Substitutions in a minibinder against a glyoxalase-like protein

The target is a glyoxalase-like domain-containing protein from Actinomycetes: MAHQTRKTYARVLTNDLKDTVGVLRELVGRDPDFEVTFGRFDIALIGDFCVVAGTDEALDRYRGTVGPVIVADLDATVTLLEGAGAEVTVAPFEGPAGRGFLVRHPDGVEFEYVQFRPELARRVFG

The starting binder is: MSEPEKIIVQLLIALHIMGFGREMSAEEAIEMFLKNNSFTEEQKEKLRKAFRKVMKELDEADQ

This is the structural model for those sequences.
């Protein structure tokens, strides 16, 4: 099951959304799918990049966490990772778009894993 | 899928991968999104309708 994750975002933290997206637009070869302001953040989804702009203080909550990694089966992912010696750092949570959890792999690196609700996954992955 | 529905889908993706679902309801999130970005009142109403439709479709697929 977990042999194939569905998609991995590279979260890119920046103090300047326009500058960062400008470079990524050239690299990816197309415009962002989504670019908005939300609270303390400006956010752009472009290709496999999740660009998050804000102050250094606002961005601190995302530093040091790899991903997010989109999986098809969150519970199976938890079981697999715990069996490999990983330690869940934020227990599975629910939100309007699906579920997620944070986990420290045995090597000490923290990852974010998420699962979309079925219809959302269908729209994203087809 | 209509353009307002595509916007709502992208908003839900972004909010989920940023972890905001732990901090606010979907209803709170749509209103913050509408407040934080430049939309006319007509556009806001189209986005609210799209939000309700998309959320209903997500609920139906969950069974």
């Amino acid at each position: 099951m977990a042999h194939q994750t569905r998609k991995t975002y590279a979260r890119v933290l920046t103090n300047d959304l326009k500058d960062t997206v400008g470079v990524l637009r050239e690299l990816v070869g197309r415009d962002p799918d989504f670019e908005v302001t939300f609270g303390r953040f400006d956010i752009a989804l472009i290709g496999d990049f999740c660009v998050v702009a804000g102050t250094d203080e606002a961005l601190d909550r995302y530093r040091g966490t790899v991903g997010p990694v989109i999986v098809a089966d969150l519970d199976a992912t938890v079981t697999l990772l715990e069996g490999a010696g990983a330690e869940v750092t934020v227990a599975p949570f629910e939100g309007p778009a699906g579920r997620g959890f944070l986990v420290r792999h045995p090597d000490g690196v923290e990852f974010e894993y998420v699962q979309f609700r079925p219809e959302l996954a269908r729209r994203v992955f087809g | 899928m209509s353009e307002p529905e595509k916007i709502i889908v992208q908003l839900l993706i972004a909010l989920h991968i940023m972890g905001f679902g732990r901090e606010m309801s979907a209803e709170e999130a749509i209103e913050m999104f509408l407040k934080n970005n430049s939309f006319t009142e007509e556009q806001k109403e189209k986005l609210r309708k799209a939000f309700r439709k998309v959320m209903k479709e997500l609920d139906e697929a969950d069974q």

All structures and binding outcomes here are computed predictions, not measurements.

The first trial is Leu15→Met + Ile17→Tyr + Asn36→Gly. In the binder's first helix, Leu15 rests on target Phe38, and Ile17 sits among target Tyr9, Cys50, Pro68 and Phe116. In its second, Asn36 touches target Thr37 and hydrogen-bonds to the Gly39 backbone. Should these substitutions be made, predicted recognition deteriorates sharply. Met15 adds target Pro96, but Tyr17 loses Phe116 and Gly36 gives up the hydrogen bond. Tyrosine may be too bulky and polar for that pocket, though its effect is not isolated.

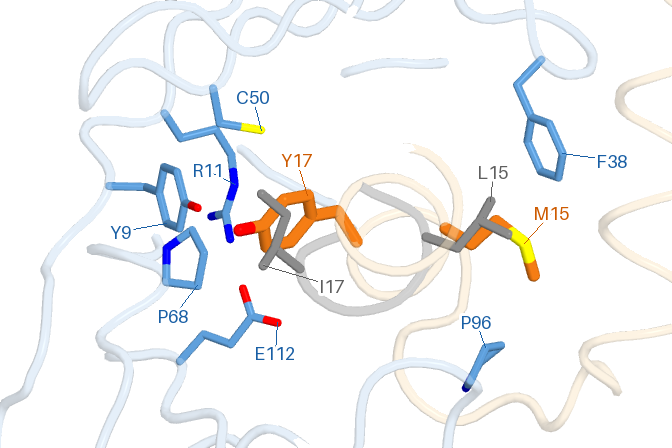
Ile17→Tyr and Leu15→Met, with old side chains gray, new ones orange, and target residues including Tyr9, Phe38, Cys50 and Pro68 blue. Throughout, dashed lines are the polar contacts of just the one model drawn; the description keeps to bonds found in a majority of the models.

Ala61→His changes a third-helix residue lying against target Glu119. In this variant, the binder's modelled hold is essentially unchanged. Histidine touches the same glutamate and finds no other partner, which suggests a tolerant position.

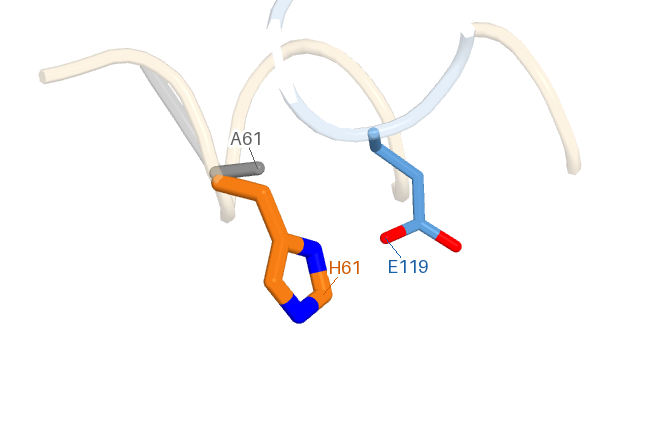
Ala61→His beside target Glu119.

Next is Ile7→Lys + Leu15→Asp + Asp59→Gly. Ile7 grazes target Phe34, Leu15 leans on target Phe38, and Asp59 forms a salt bridge with target Arg117. The variant looks like a much worse binder than the baseline in the prediction, and has no reliable placement. A carboxylate against an aromatic ring, a missing salt bridge and a glycine in a helix could each contribute.

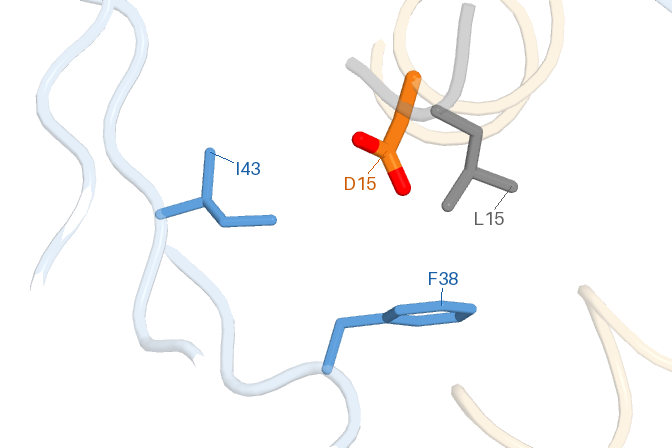
Leu15→Asp overlaid on the baseline pose, near target Phe38 and Ile43.

In Asn37→Tyr + Val54→Ala + Asp59→Ser, the original loop asparagine hydrogen-bonds to the backbone of target Thr37, Val54 brushes target Arg123, and Asp59 pairs with target Arg117. Computed binding worsens greatly. No convincing complex emerges, perhaps because two polar anchors are replaced at once.

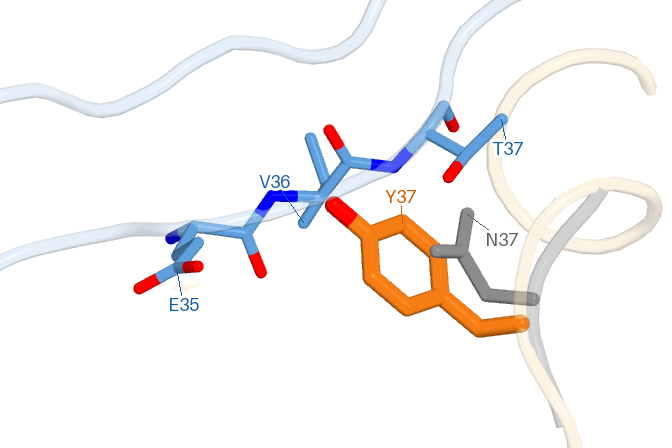
Asn37→Tyr overlaid on the baseline pose, beside target Glu35, Val36 and Thr37.

His16→Arg replaces a first-helix residue that lies against target Ala97, Gly98, Arg99, Val114 and Phe116 and hydrogen-bonds to the backbones of Arg99 and Gln115. If it is made, binding is expected to be poorer. Arg16 gains a salt bridge to target Glu112, but both hydrogen bonds go, and binder Ile17 parts from target Phe116. The long side chain may disturb its neighbour's packing.

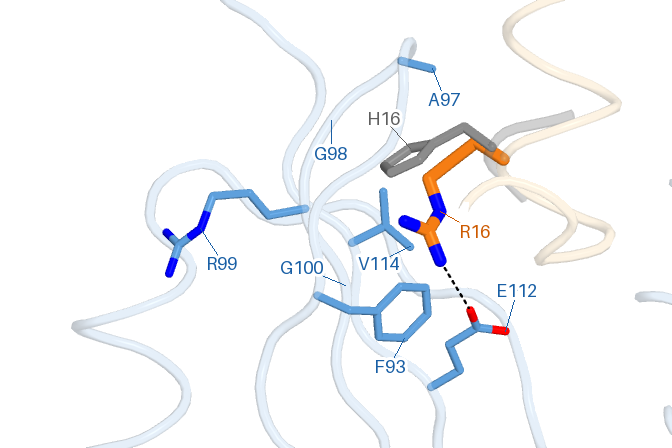
His16→Arg among target Phe93, Ala97, Arg99, Glu112 and Val114.

Met18→Lys + Arg22→Glu + Leu58→Glu follows. Met18 nestles among target Phe41, Ile43, Val52 and Tyr62, Arg22 touches target Phe93 near Arg61, and Leu58 lies on target Arg117 and Glu119. With these made, predicted recognition deteriorates severely, leaving no dependable pose. Burying a charge in the methionine's hydrophobic pocket is a plausible cause, though the two glutamates may share the blame.

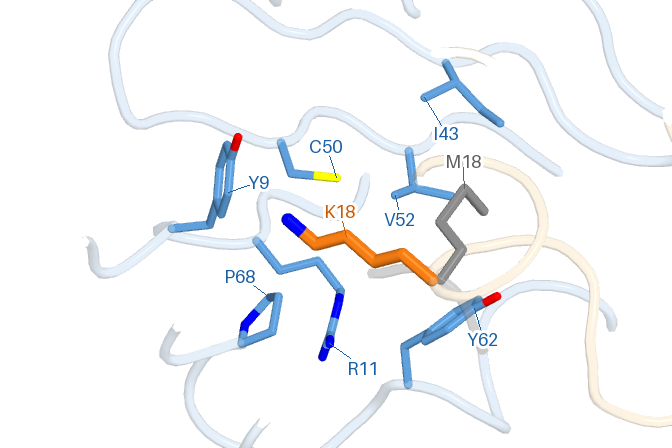
Met18→Lys overlaid on the baseline pose, among target Arg11, Ile43, Val52 and Tyr62.

Gln10→Arg + Met32→Leu + Met55→Phe alters all three helices. Gln10 touches target Phe34, Met32 covers target Phe38 and Gly39, and Met55 skims target Pro96 and Arg117. In this variant, the computed hold stays about the same. Arg10 hydrogen-bonds to the backbone of target Asp33 and Phe55 settles on Pro96, while binder Leu32 and Leu11 lose Gly39 and Phe38 respectively. Gains and losses may cancel.

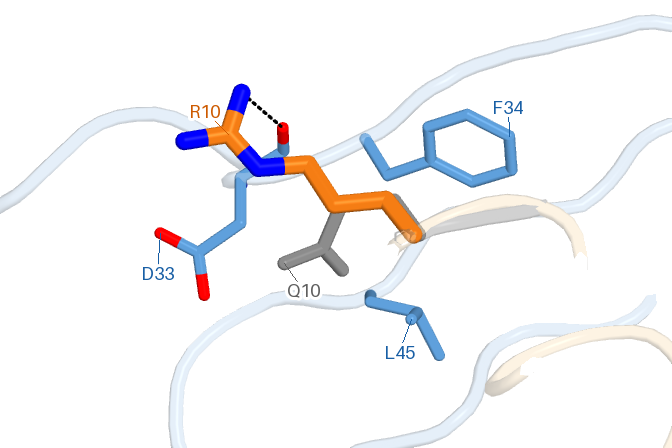
Gln10→Arg near target Asp33, Phe34 and Leu45.

Asp62→Glu lengthens an acid near the binder's C terminus that pairs with target Arg117. The variant looks like a better binder than the baseline in the model. Glu62 keeps the salt bridge and also meets target Pro118, probably thanks to the extra methylene. It is carried into the new baseline.

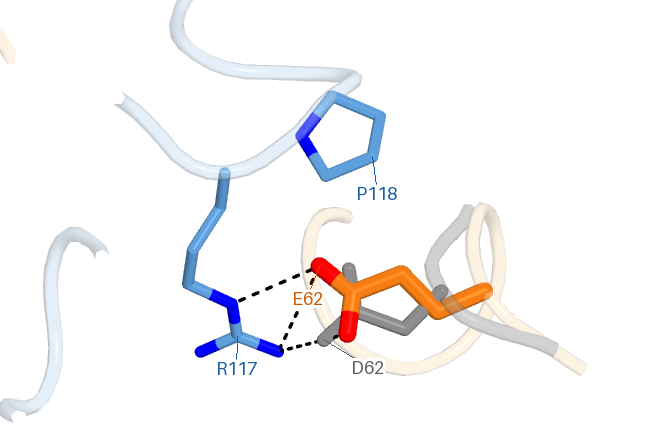
Asp62→Glu with target Arg117 and Pro118.

In Ala14→Val + Ile17→His + Glu62→Ala, Ala14 starts against target Phe34, Ile17 in its pocket with a backbone hydrogen bond to target Arg11, and Glu62 on target Arg117 and Pro118. Predicted binding worsens markedly. Val14 adds target Ile43 and Leu45, but His17 loses target Phe116 and Ala62 makes no lasting contact. A polar ring in the pocket and the lost salt bridge probably outweigh the added packing.

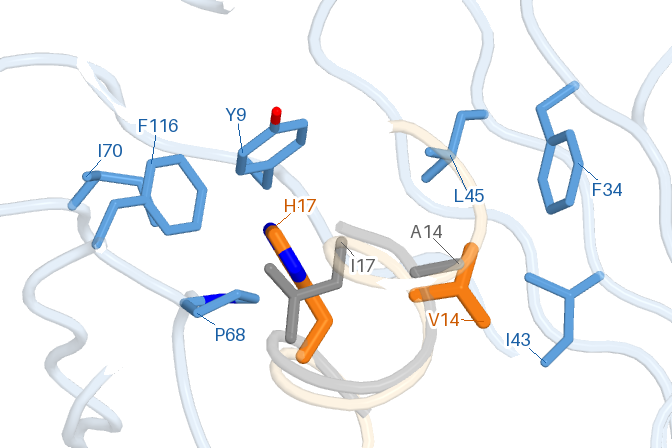
Ile17→His and Ala14→Val among target Tyr9, Phe34, Ile43, Leu45, Pro68 and Phe116.

Ile17→Lys changes only the residue held by target Tyr9, Cys50, Pro68 and Phe116. If it is made, binding is expected to be far poorer, and the binder cannot be placed with confidence. Here the effect belongs to one position, whose largely nonpolar surroundings presumably cannot compensate for stripping water from a charge.

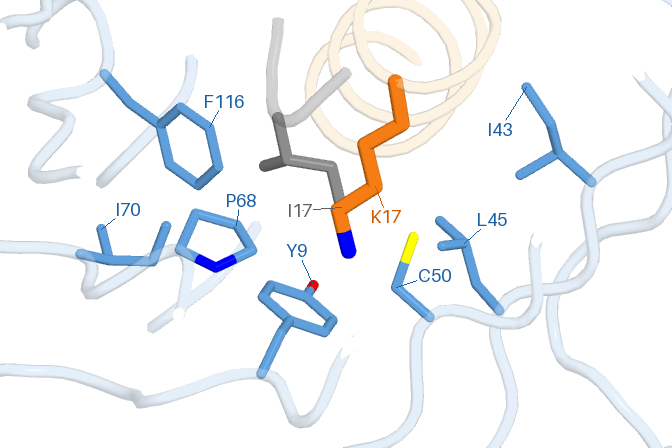
Ile17→Lys overlaid on the baseline pose, among target Tyr9, Cys50, Pro68 and Phe116.

Glu23→Phe + Met55→Phe + Glu62→Arg involves two acids, paired with target Arg61 and Arg117 respectively, and the methionine near target Pro96. Should all three be made, modelled recognition deteriorates steeply. Phe23 merely rests against Arg61, and Phe55 meets Pro96. Arg62 finds target Glu94 but sits close to the like-charged Arg117, and binder Glu57 loses its bridge to target Arg123. Since Phe55 was tolerated in an earlier combination, the charge changes are the likelier cause.

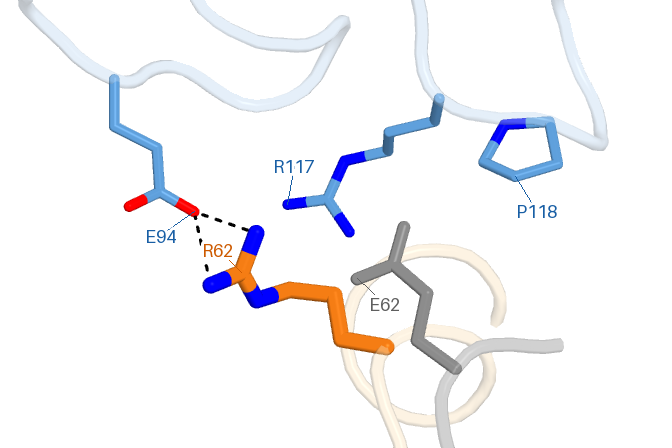
Glu62→Arg near target Glu94, Arg117 and Pro118.

Ile13→Val + Phe33→Met + Leu58→Ile exchanges hydrophobic residues. Ile13 touches target Leu45, Phe116 and Val124, Phe33 touches target Val36 and Phe38, and Leu58 touches target Arg117, Glu119 and Leu120. In this variant, the predicted hold is stronger. Val13 gives up Val124, Ile58 gives up Leu120 and binder Leu15 leaves Phe38, while Met33 adds target Phe34. Binder Val9 and Leu12 now reach target Arg123 and Leu120, so the first helix may seat better. No single substitution can be credited, and all three join the baseline.

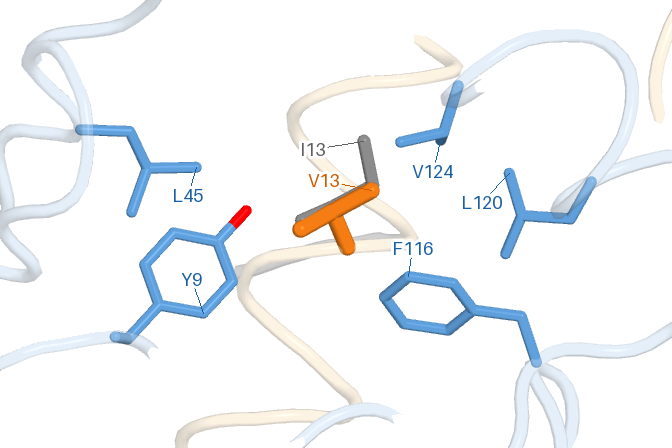
Ile13→Val among target Tyr9, Leu45, Phe116, Leu120 and Val124.

Next comes His16→Ala + Met24→Pro + Asn36→Gln. His16 bonds to the target backbone at Arg99 and Gln115, Asn36 does so at Gly39, and the loop residue Met24 rests on target Phe38. The variant looks, by prediction, like a far worse binder than the baseline. There is no trustworthy pose to explain why, although proline could distort the loop between the first two helices.

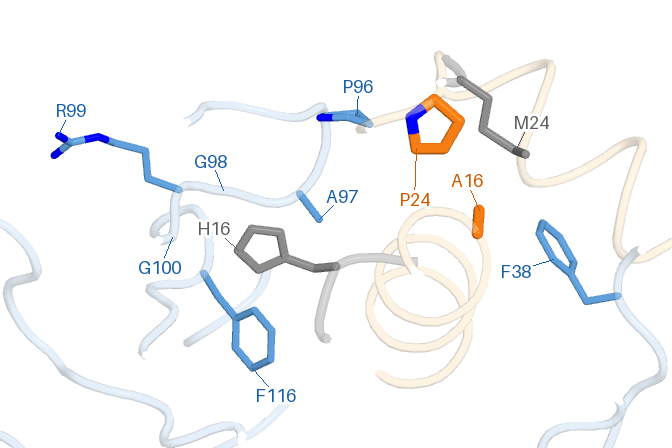
His16→Ala and Met24→Pro overlaid on the baseline pose, near target Phe38, Ala97, Arg99 and Phe116.

Ala14→Val + His16→Ser + Asn36→Gln changes the same two hydrogen-bonding residues, along with the alanine on target Phe34. Computed binding improves. Val14 extends to target Ile43 and Leu45, and Gln36 keeps the bond to target Gly39 while adding Phe38. Ser16 retains only target Phe116, but binder Leu12 and Leu15 gain target Ala97 and Pro96. The histidine's hydrogen bonds thus appear dispensable here, perhaps offset by hydrophobic packing, even though some other contacts with target Phe34 and Leu45 lapse. The three enter the baseline together.

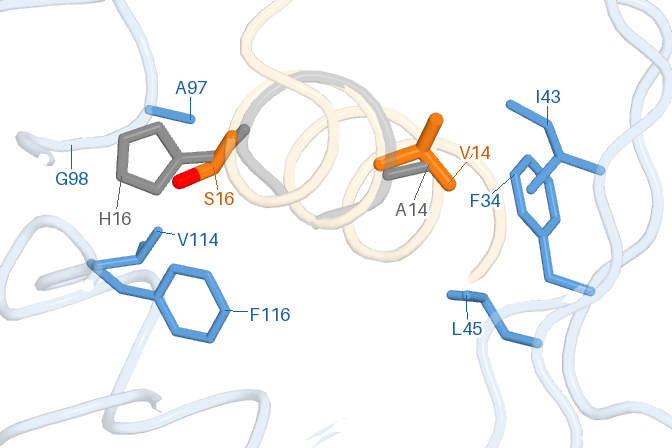
His16→Ser and Ala14→Val with target Phe34, Ile43, Leu45, Ala97 and Phe116.

In Gly19→Asp + Asn37→Tyr + Val54→Leu, the original glycine bonds through its backbone to target Arg61, Asn37 bonds to target Thr37, and Val54 just reaches target Arg123. If these are made, binding is expected to be much poorer. Asp19 touches target Phe93 instead, Tyr37 bonds to the backbone of target Glu35, and Leu54 meets Arg123. Binder Ile17 loses target Tyr9, Arg11 and Phe116, suggesting that the loop changes partly unseat the first helix.

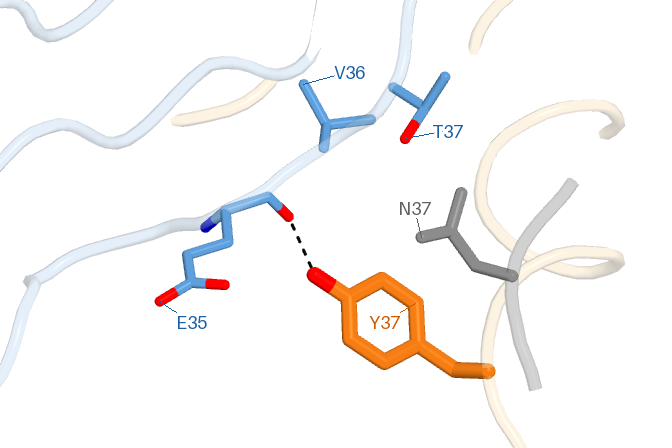
Asn37→Tyr beside target Glu35, Val36 and Thr37.

Met1→Asp + Met18→Val + Ala61→His starts with Met1 on target Arg123, Met18 among target Arg11, Ile43, Val52 and Tyr62, and Ala61 grazing target Glu119. Should these be made, predicted recognition deteriorates. Asp1 forms a salt bridge with Arg123 and His61 leans on Glu119, but Val18 loses Arg11, and binder Gly19 loses its bond to target Arg61. The short, branched valine probably fills the pocket less well, though it is not tested alone.

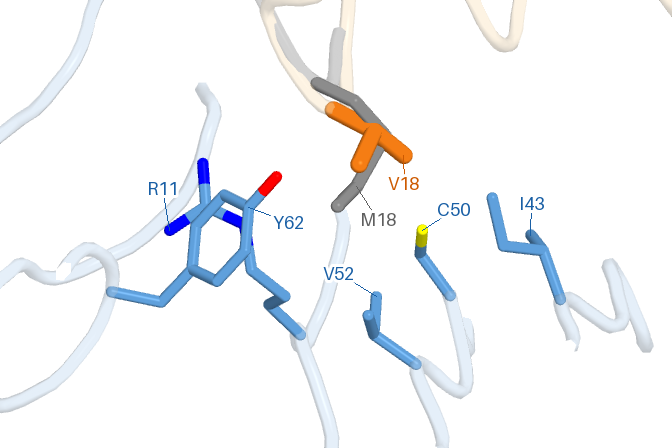
Met18→Val among target Arg11, Ile43, Cys50, Val52 and Tyr62.

The best design carries Ile13→Val + Ala14→Val + His16→Ser + Phe33→Met + Asn36→Gln + Leu58→Ile + Asp62→Glu. It has a confidently modelled interface and is predicted to bind far better than the start: MSEPEKIIVQLLVVLSIMGFGREMSAEEAIEMMLKQNSFTEEQKEKLRKAFRKVMKEIDEAEQ

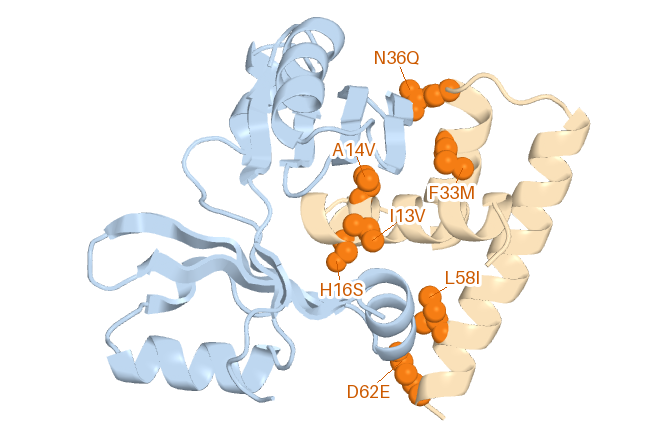
The final complex, with the target pale blue, the binder pale orange and side chains that differ from the start as orange spheres.

The predictions favor a hydrophobic first helix, with Ile17 among target Tyr9, Cys50, Pro68 and Phe116, and a long, uncharged Met18 against target Ile43, Val52 and Tyr62. Around these they favor compact side chains, Val13, Val14 and Ser16, each introduced only in combination. Binder Phe20, Met24 and Met32 cover target Phe38, while amides at binder positions 36 and 37 bond to the target backbone. Acids at binder positions 23, 57, 59 and 62 meet target Arg61, Arg123 and Arg117, with glutamate preferred to aspartate at 62.

The clearest things to avoid in the binder are lysine at 17 and arginine at 16. Combined substitutions also argue, less directly, against polar rings at 17, charge at 15 or 18, a short side chain at 18, aspartate at 19, proline at 24, tyrosine at 37, and removing the acids that face the target's arginines.